The target is a phage tail protein from Edwardsiella piscicida, or possibly one domain of it. Its binding site is mostly helical, with hydrophobic side chains lying among polar and charged ones.

Target sequence: MLYKELLLKPNSSPITIDAFGQKVTIRRLTAMELMEYNNSIDAEKGNAQALSELGVNLFLSALVHRDGSKPSPKELPTAAQVLSCQAQADILQAVTDVQRHSYGTLEEAKKN

The starting design is an 89-residue minibinder: MKDISNFNREEVKKALEEAEKSLEIARKLVDEWERNGGSGDAEALRRRLNKILDLLIALFALAMMQGDTEKVKRANRDIFETALLKARV

Modelled complex:
Amino acid sequence: MLYKELLLKPNSSPITIDAFGQKVTIRRLTAMELMEYNNSIDAEKGNAQALSELGVNLFLSALVHRDGSKPSPKELPTAAQVLSCQAQADILQAVTDVQRHSYGTLEEAKKN
Amino acid sequence: MKDISNFNREEVKKALEEAEKSLEIARKLVDEWERNGGSGDAEALRRRLNKILDLLIALFALAMMQGDTEKVKRANRDIFETALLKARV
């Protein structure tokens, strides 16, 4: 198998977390996805709600089924729906878990 | 890691400033590590960077909770810089 094939095969590393009182599975985001998120936060000219929607969309994009397969769009709420139904502290915890998992810092966060 | 969940805006500002000082020290250590041909203890550098990154992610979330958009963006840029440093090690 060629390096091109081996190195482009994603290692999504799905894990189960607690979010909104439920067990959900999240994957690791790619480096590109994290860079795009960082750029979007930096460029955002709107208020705190617009920044929060970017965070919710990051979390939703990381959700996978237990087998690592992507949910269909109809299985997921919109960012606006999540913001209207869930506490900001719970939303930010979910977004933080995705960031920590993606950057590889989740185990150190648990030790505190 | 300190429990920072109840920090007010001034405490978040101070913690972010302290994290940024740690980031500057880490940047110098990575530069020195590279000048030495990568012969130093890379795992210790990665651990240092992971701790800074984790703290910055937590401060980002607190700034978001407080609606402090300028600190949100500041922490976001610091997260990005820290991740880039980690990639060099």

All the structures and outcomes described here are computed predictions, and none has been checked by experiment. The binder meets the target through its second and third helices. Each variant is made from the best design so far, called the template, and is compared with it.

What happens with glycine in place of Asp54, in the binder's second helix? Predicted affinity decreases. The aspartate forms a salt bridge with the target's Arg100 and rests against its Ala109, whereas glycine offers only a backbone hydrogen bond to Arg100. Having no side chain to engage the arginine may be the cost, as may glycine's tendency to loosen a helix.

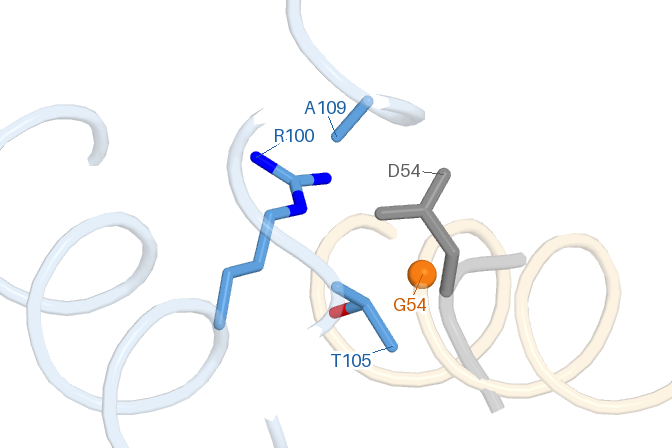
Glycine in place of Asp54, with the old side chain in gray, the new residue in orange and the target's Arg100, Thr105 and Ala109 in blue. Dashes in these pictures mark polar contacts in a single prediction; the text goes by what most predictions agree on, which may be fewer bonds.

What about leucine in place of Met65, threonine in place of Lys71 and glutamine in place of Phe80, all together? Predicted affinity is essentially unchanged, and the starting design remains the template. In the second helix, Met65 lies against the target's Ala89 and Leu92, while leucine meets its Gln88, Ile91 and Leu92, so the contact stays largely hydrophobic. In the third helix, neither residue at 71 has a lasting partner, and both residues at 80 touch the target's Asn38.

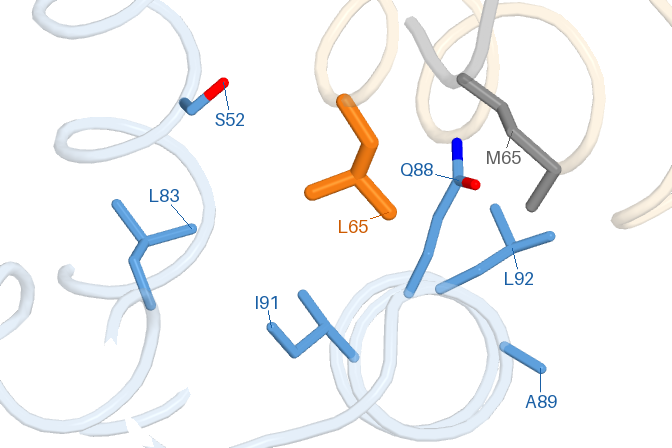
Leucine in place of Met65, near the target's Gln88, Ala89, Ile91 and Leu92.

How does the binder fare with phenylalanine in place of Arg77, in the third helix? This swap decreases predicted affinity. Arginine pairs with the target's Asp42, while the uncharged ring only grazes its Asn38. The lost salt bridge is the likely cause, and a new hydrogen bond from the binder's Asn76 to that asparagine does not appear to make up for it.

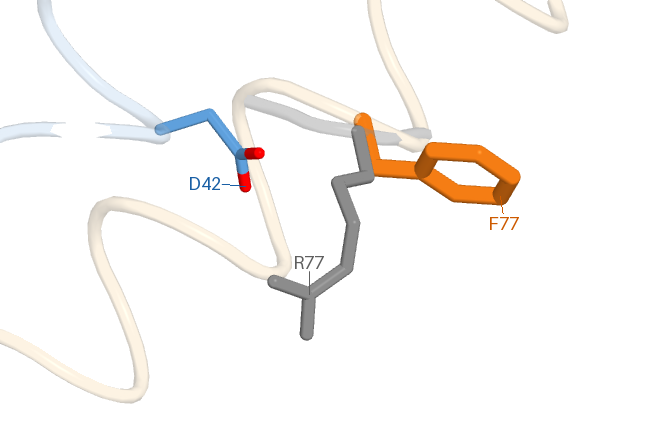
Phenylalanine in place of Arg77, beside the target's Asp42.

What follows from valine in place of Ala61, valine in place of Lys71 and glutamine in place of Phe80? Predicted affinity increases greatly, and this variant becomes the template. Ala61, in the second helix, hardly reaches the target's Leu92 and Thr96, but the larger valine settles against its Leu92 and Val95. Position 80 trades contact with the target's Asn38 for a hydrogen bond to its Tyr103, and position 71 still has no regular partner. Other contacts rearrange too: the binder's Ile57 now reaches that tyrosine, while its Thr69 leaves the target's Leu51.

Better filling of a hydrophobic patch by Val61 is an attractive explanation, especially since Gln80 also appears in the earlier combination that brings no gain. Still, the three swaps arrive together, so none can take the credit alone.

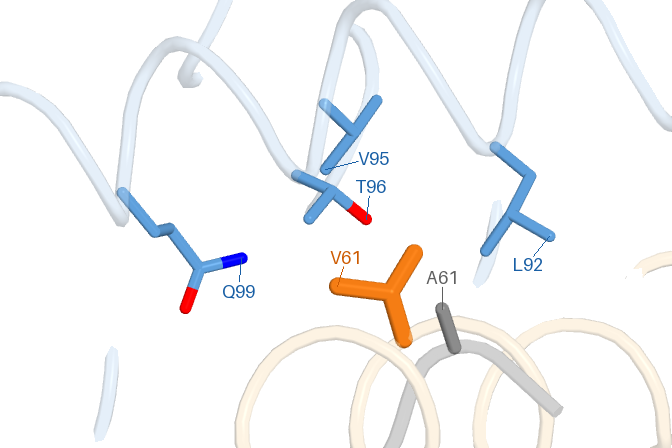
Valine in place of Ala61, with the target's Leu92, Val95, Thr96 and Gln99.

On this template, what does serine in place of Gly67 do? It brings a large decrease in predicted affinity. The glycine, in the loop between the binder's second and third helices, skims the target's Gly46, Ala48 and Leu51. Serine presses against Ala48, while the binder's Met64 and Met65 lose the target's Leu51 and Leu92, respectively. The turn may need glycine's small size or the unusual backbone angles it allows.

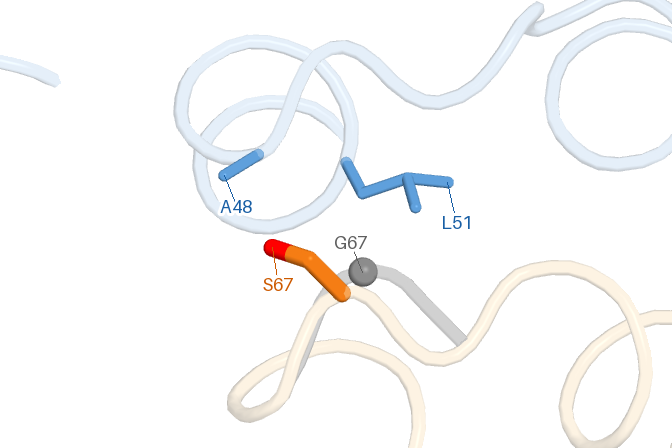
Serine in place of Gly67, next to the target's Ala48 and Leu51.

And arginine in place of Lys86, toward the end of the third helix? Predicted affinity holds steady, and the swap is not kept. Both long, positively charged residues hydrogen-bond to the backbone of the target's Tyr103, so they seem to do the same job.

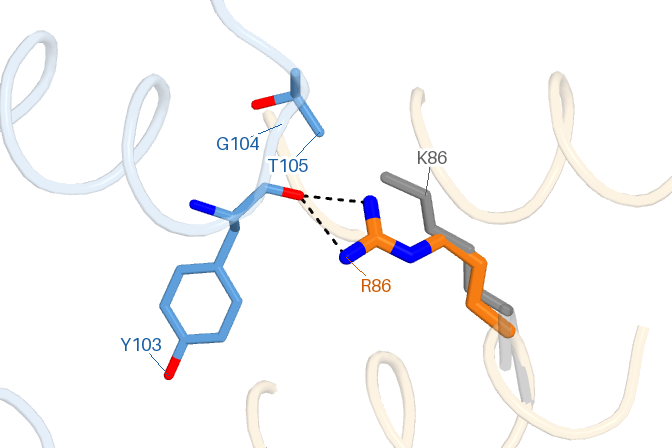
Arginine in place of Lys86, with the target's Tyr103, Gly104 and Thr105.

What is the effect of serine in place of Met1? There is no appreciable change in predicted affinity, so methionine stays. Neither residue holds a persistent contact with the target from this loop at the binder's amino terminus, which probably explains the indifference.

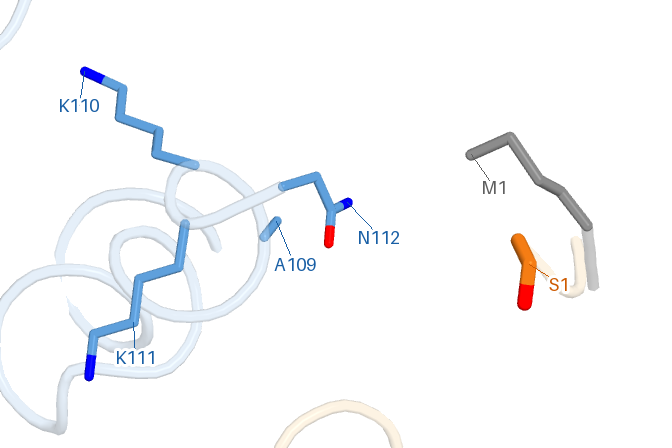
Serine in place of Met1, shown with the target's Ala109 through Asn112.

Back in the loop between the helices, what comes of isoleucine in place of Gly67? Predicted affinity decreases sharply. Like serine, isoleucine leans on the target's Ala48, where glycine only brushes the surface. Farther away, hydrogen bonds disappear between the binder's Asp54 and the target's Thr105, and between the binder's Gln80 and the target's Tyr103. Since a small polar residue and a bulky hydrophobic one both fare badly, the trouble is probably having a side chain here at all.

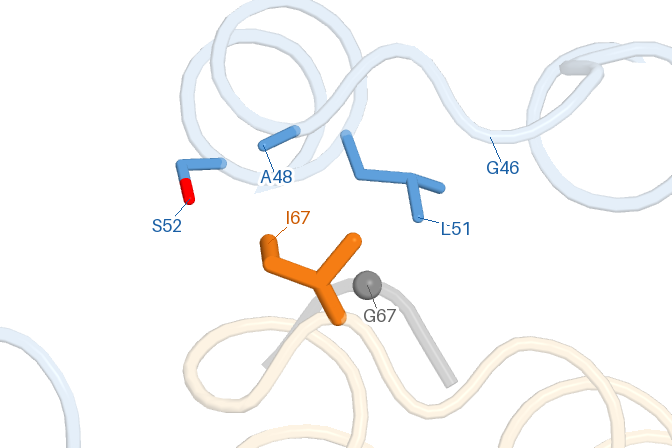
Isoleucine in place of Gly67, near the target's Gly46, Ala48, Leu51 and Ser52.

How does the interface respond to glutamate in place of Met65? The decrease in predicted affinity is large. In the template, methionine lies across the target's Gln88, Ile91 and Leu92, and glutamate keeps only Gln88. A carboxylate is costly to remove from water, so it plausibly cannot cover this hydrophobic patch as methionine or leucine does.

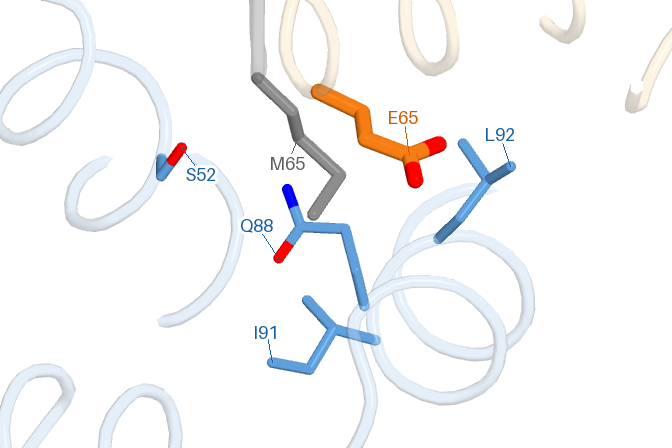
Glutamate in place of Met65, with the target's Ser52, Gln88, Ile91 and Leu92.

What about isoleucine in place of Leu62, also in the second helix? Predicted affinity decreases. Leucine makes only glancing contact with the target's Gln88 and Leu92, while isoleucine sits more firmly on Leu92, and the binder's Asn76 picks up the target's Asn38 and Asp42. These added contacts do not explain the decrease.

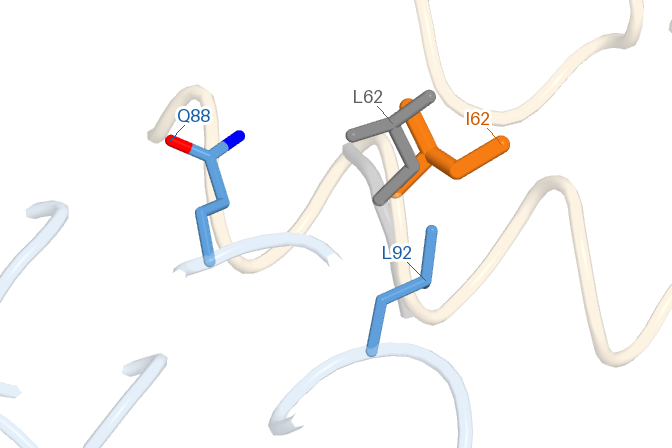
Isoleucine in place of Leu62, beside the target's Gln88 and Leu92.

Where do glutamine in place of Asn50, isoleucine in place of Phe60 and threonine in place of Gln80 lead? Together they decrease predicted affinity. In the second helix, position 50 moves from the target's Thr105 to its Leu106, and Ile60 scarcely reaches the target's Ile41 and Gln99, on which the phenyl ring rests. Thr80 lacks glutamine's hydrogen bond to the target's Tyr103, and the binder's Lys86 also lets go of that residue. Shorter side chains at 60 and 80 may fail to span the gap, though the swaps cannot be judged separately.

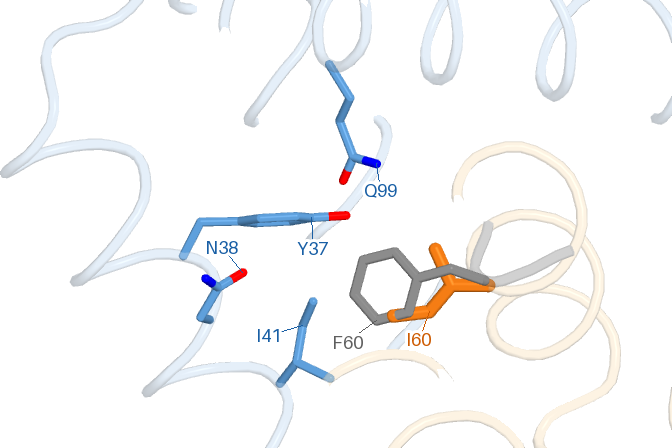
Isoleucine in place of Phe60, with the target's Tyr37, Asn38, Ile41 and Gln99.

What does alanine in place of Leu62 do? Predicted affinity stays about level, and the template keeps its leucine. Alanine retains a faint contact with the target's Leu92 and gives up an equally faint one with its Gln88. Bulk therefore seems unnecessary here, and isoleucine's penalty may reflect its branching close to the backbone, which suits helices less well.

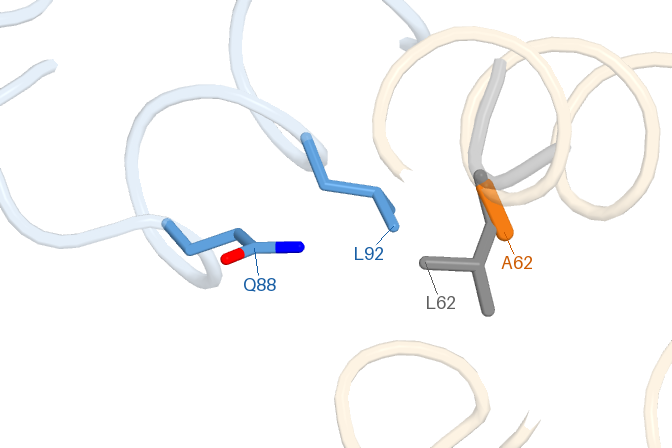
Alanine in place of Leu62, near the target's Gln88 and Leu92.

How does a variant fare with tryptophan in place of Ile57, alanine in place of Val61 and asparagine in place of Leu62? Its predicted affinity decreases. Tryptophan keeps isoleucine's contacts with the target's Thr96, Gln99 and Arg100 but loses its Tyr103. Ala61 holds the target's Leu92 without reaching its Val95, and Asn62 has no consistent partner. The whole binder also shifts, drawing its Leu53 off the tyrosine. The large ring, the smaller residue at 61 and the polar one at 62 could each contribute.

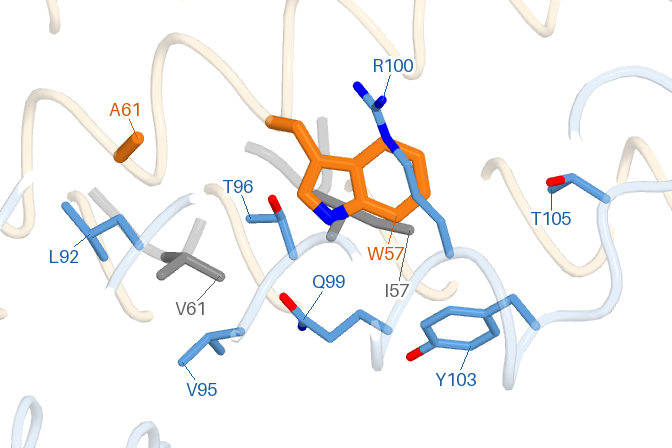
Tryptophan in place of Ile57 and alanine in place of Val61, with the target's Leu92, Val95, Thr96, Gln99, Arg100 and Tyr103.

What happens with tyrosine in place of Phe60? Predicted affinity decreases steeply. The ring still rests on the target's Ile41 and Gln99, and its hydroxyl adds a hydrogen bond to the target's Asn38. However, the binder's Met64 loses the target's Leu51, and the binder's Asp54 loses its bond to the target's Thr105. Accommodating a hydroxyl on a rigid ring may strain the fit elsewhere, although the contacts do not clearly account for so large an effect.

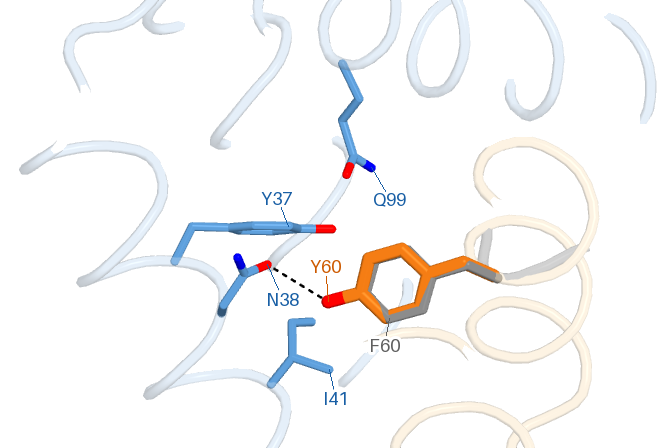
Tyrosine in place of Phe60, among the target's Tyr37, Asn38, Ile41 and Gln99.

And serine in place of Asp54? Predicted affinity increases, and the swap enters the template. Aspartate's salt bridge to the target's Arg100 and its hydrogen bond to the target's Thr105 are gone, but serine hydrogen-bonds to Arg100 and keeps the backbone bond to it as well. The negative charge thus appears dispensable. Glycine's decrease, though seen on the earlier template, suggests that what matters is a polar side chain that engages the arginine without making the helix too flexible.

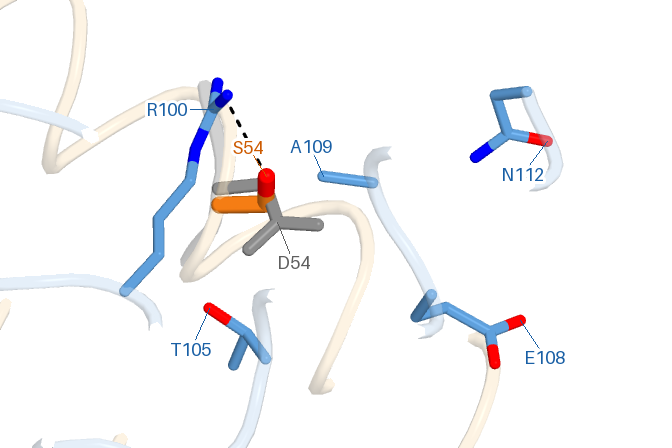
Serine in place of Asp54, with the target's Arg100, Thr105, Glu108, Ala109 and Asn112.

One helical turn away, what does serine in place of Asn50 do? It leaves predicted affinity much the same and is not carried forward. Asparagine touches the target's Thr105 and Glu108, and serine keeps only Glu108. The binder's Met1 gains contact with the target's Arg100, while the binder's Lys86 loses its bond to the target's Tyr103. These changes may be minor, or they may cancel.

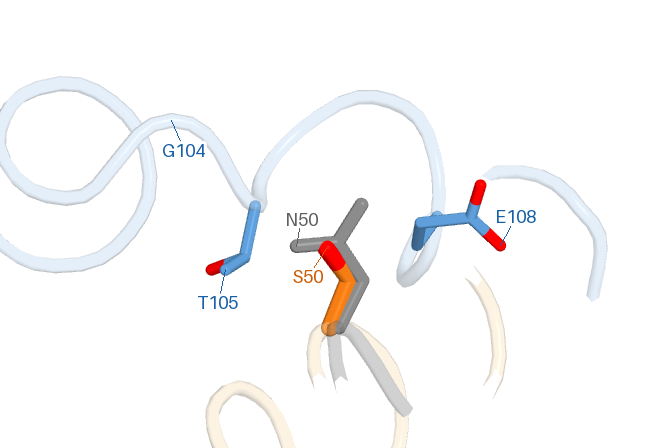
Serine in place of Asn50, near the target's Gly104, Thr105 and Glu108.

What comes of arginine in place of Phe60? Predicted affinity increases, making this variant the template. Where phenylalanine lies against the target's Ile41 and Gln99, arginine runs along its Tyr37 and Ile41 and hydrogen-bonds to its Asn38 and Gln99. The gain comes even though the binder's Gln80 loses its bond to the target's Tyr103. Tyrosine also bonds to Asn38, so that contact alone is unlikely to be the reason. Arginine's long, flexible stem may preserve hydrophobic contact while placing its polar tip in a way that neither a rigid tyrosine nor a short isoleucine can match.

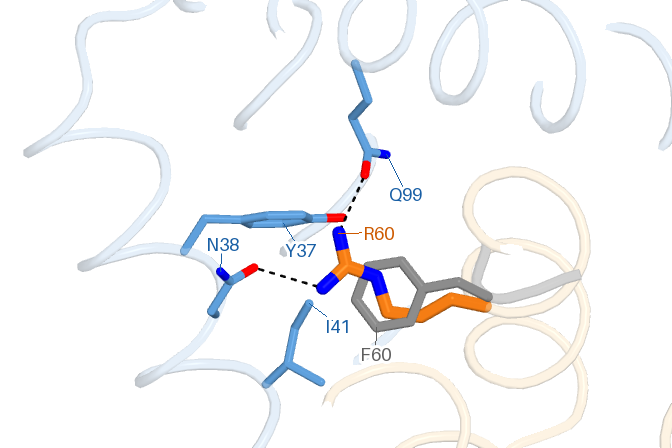
Arginine in place of Phe60, with the target's Tyr37, Asn38, Ile41 and Gln99.

This variant is the best overall, carrying Ser54, Arg60, Val61, Val71 and Gln80. Its predicted affinity is far above that of the starting design, and its interface is modelled with confidence.

Final sequence: MKDISNFNREEVKKALEEAEKSLEIARKLVDEWERNGGSGDAEALRRRLNKILSLLIALRVLAMMQGDTEVVKRANRDIQETALLKARV

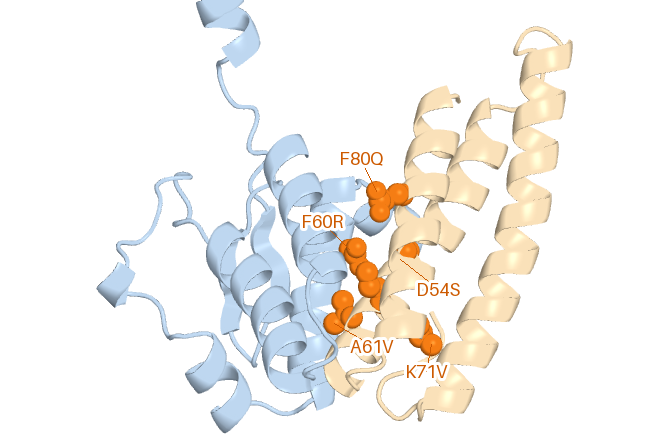
The whole final complex, with the target in pale blue, the binder in pale orange and the side chains that differ from the start as orange spheres.

So what does this target want from a binder? The predictions favor a hydrophobic face on the second helix: Ile57 against the target's surface from Thr96 to Tyr103, Val61 on the target's Leu92 and Val95, Met64 on the target's Ile41 and Leu51, and methionine or perhaps leucine at 65 over the target's Ile91 and Leu92. The support for Val61, like that for Val71 and Gln80, comes only from combined swaps. Around this face, they favor a small hydrogen-bonding residue at 54 for the target's Arg100, and a long, flexible arginine at 60 for its Asn38 and Gln99. They also favor keeping the binder's Gly67 and Arg77, although the latter's salt bridge is not among the final contacts. Binder positions 1, 50 and 86 tolerate the single swaps tried.

The changes to avoid, by these predictions, are a side chain at binder position 67, a negative charge at 65, tyrosine at 60, glycine at 54, isoleucine at 62 and phenylalanine at 77. An added contact does not by itself raise predicted affinity, so each new side chain is best judged by how the whole interface settles around it.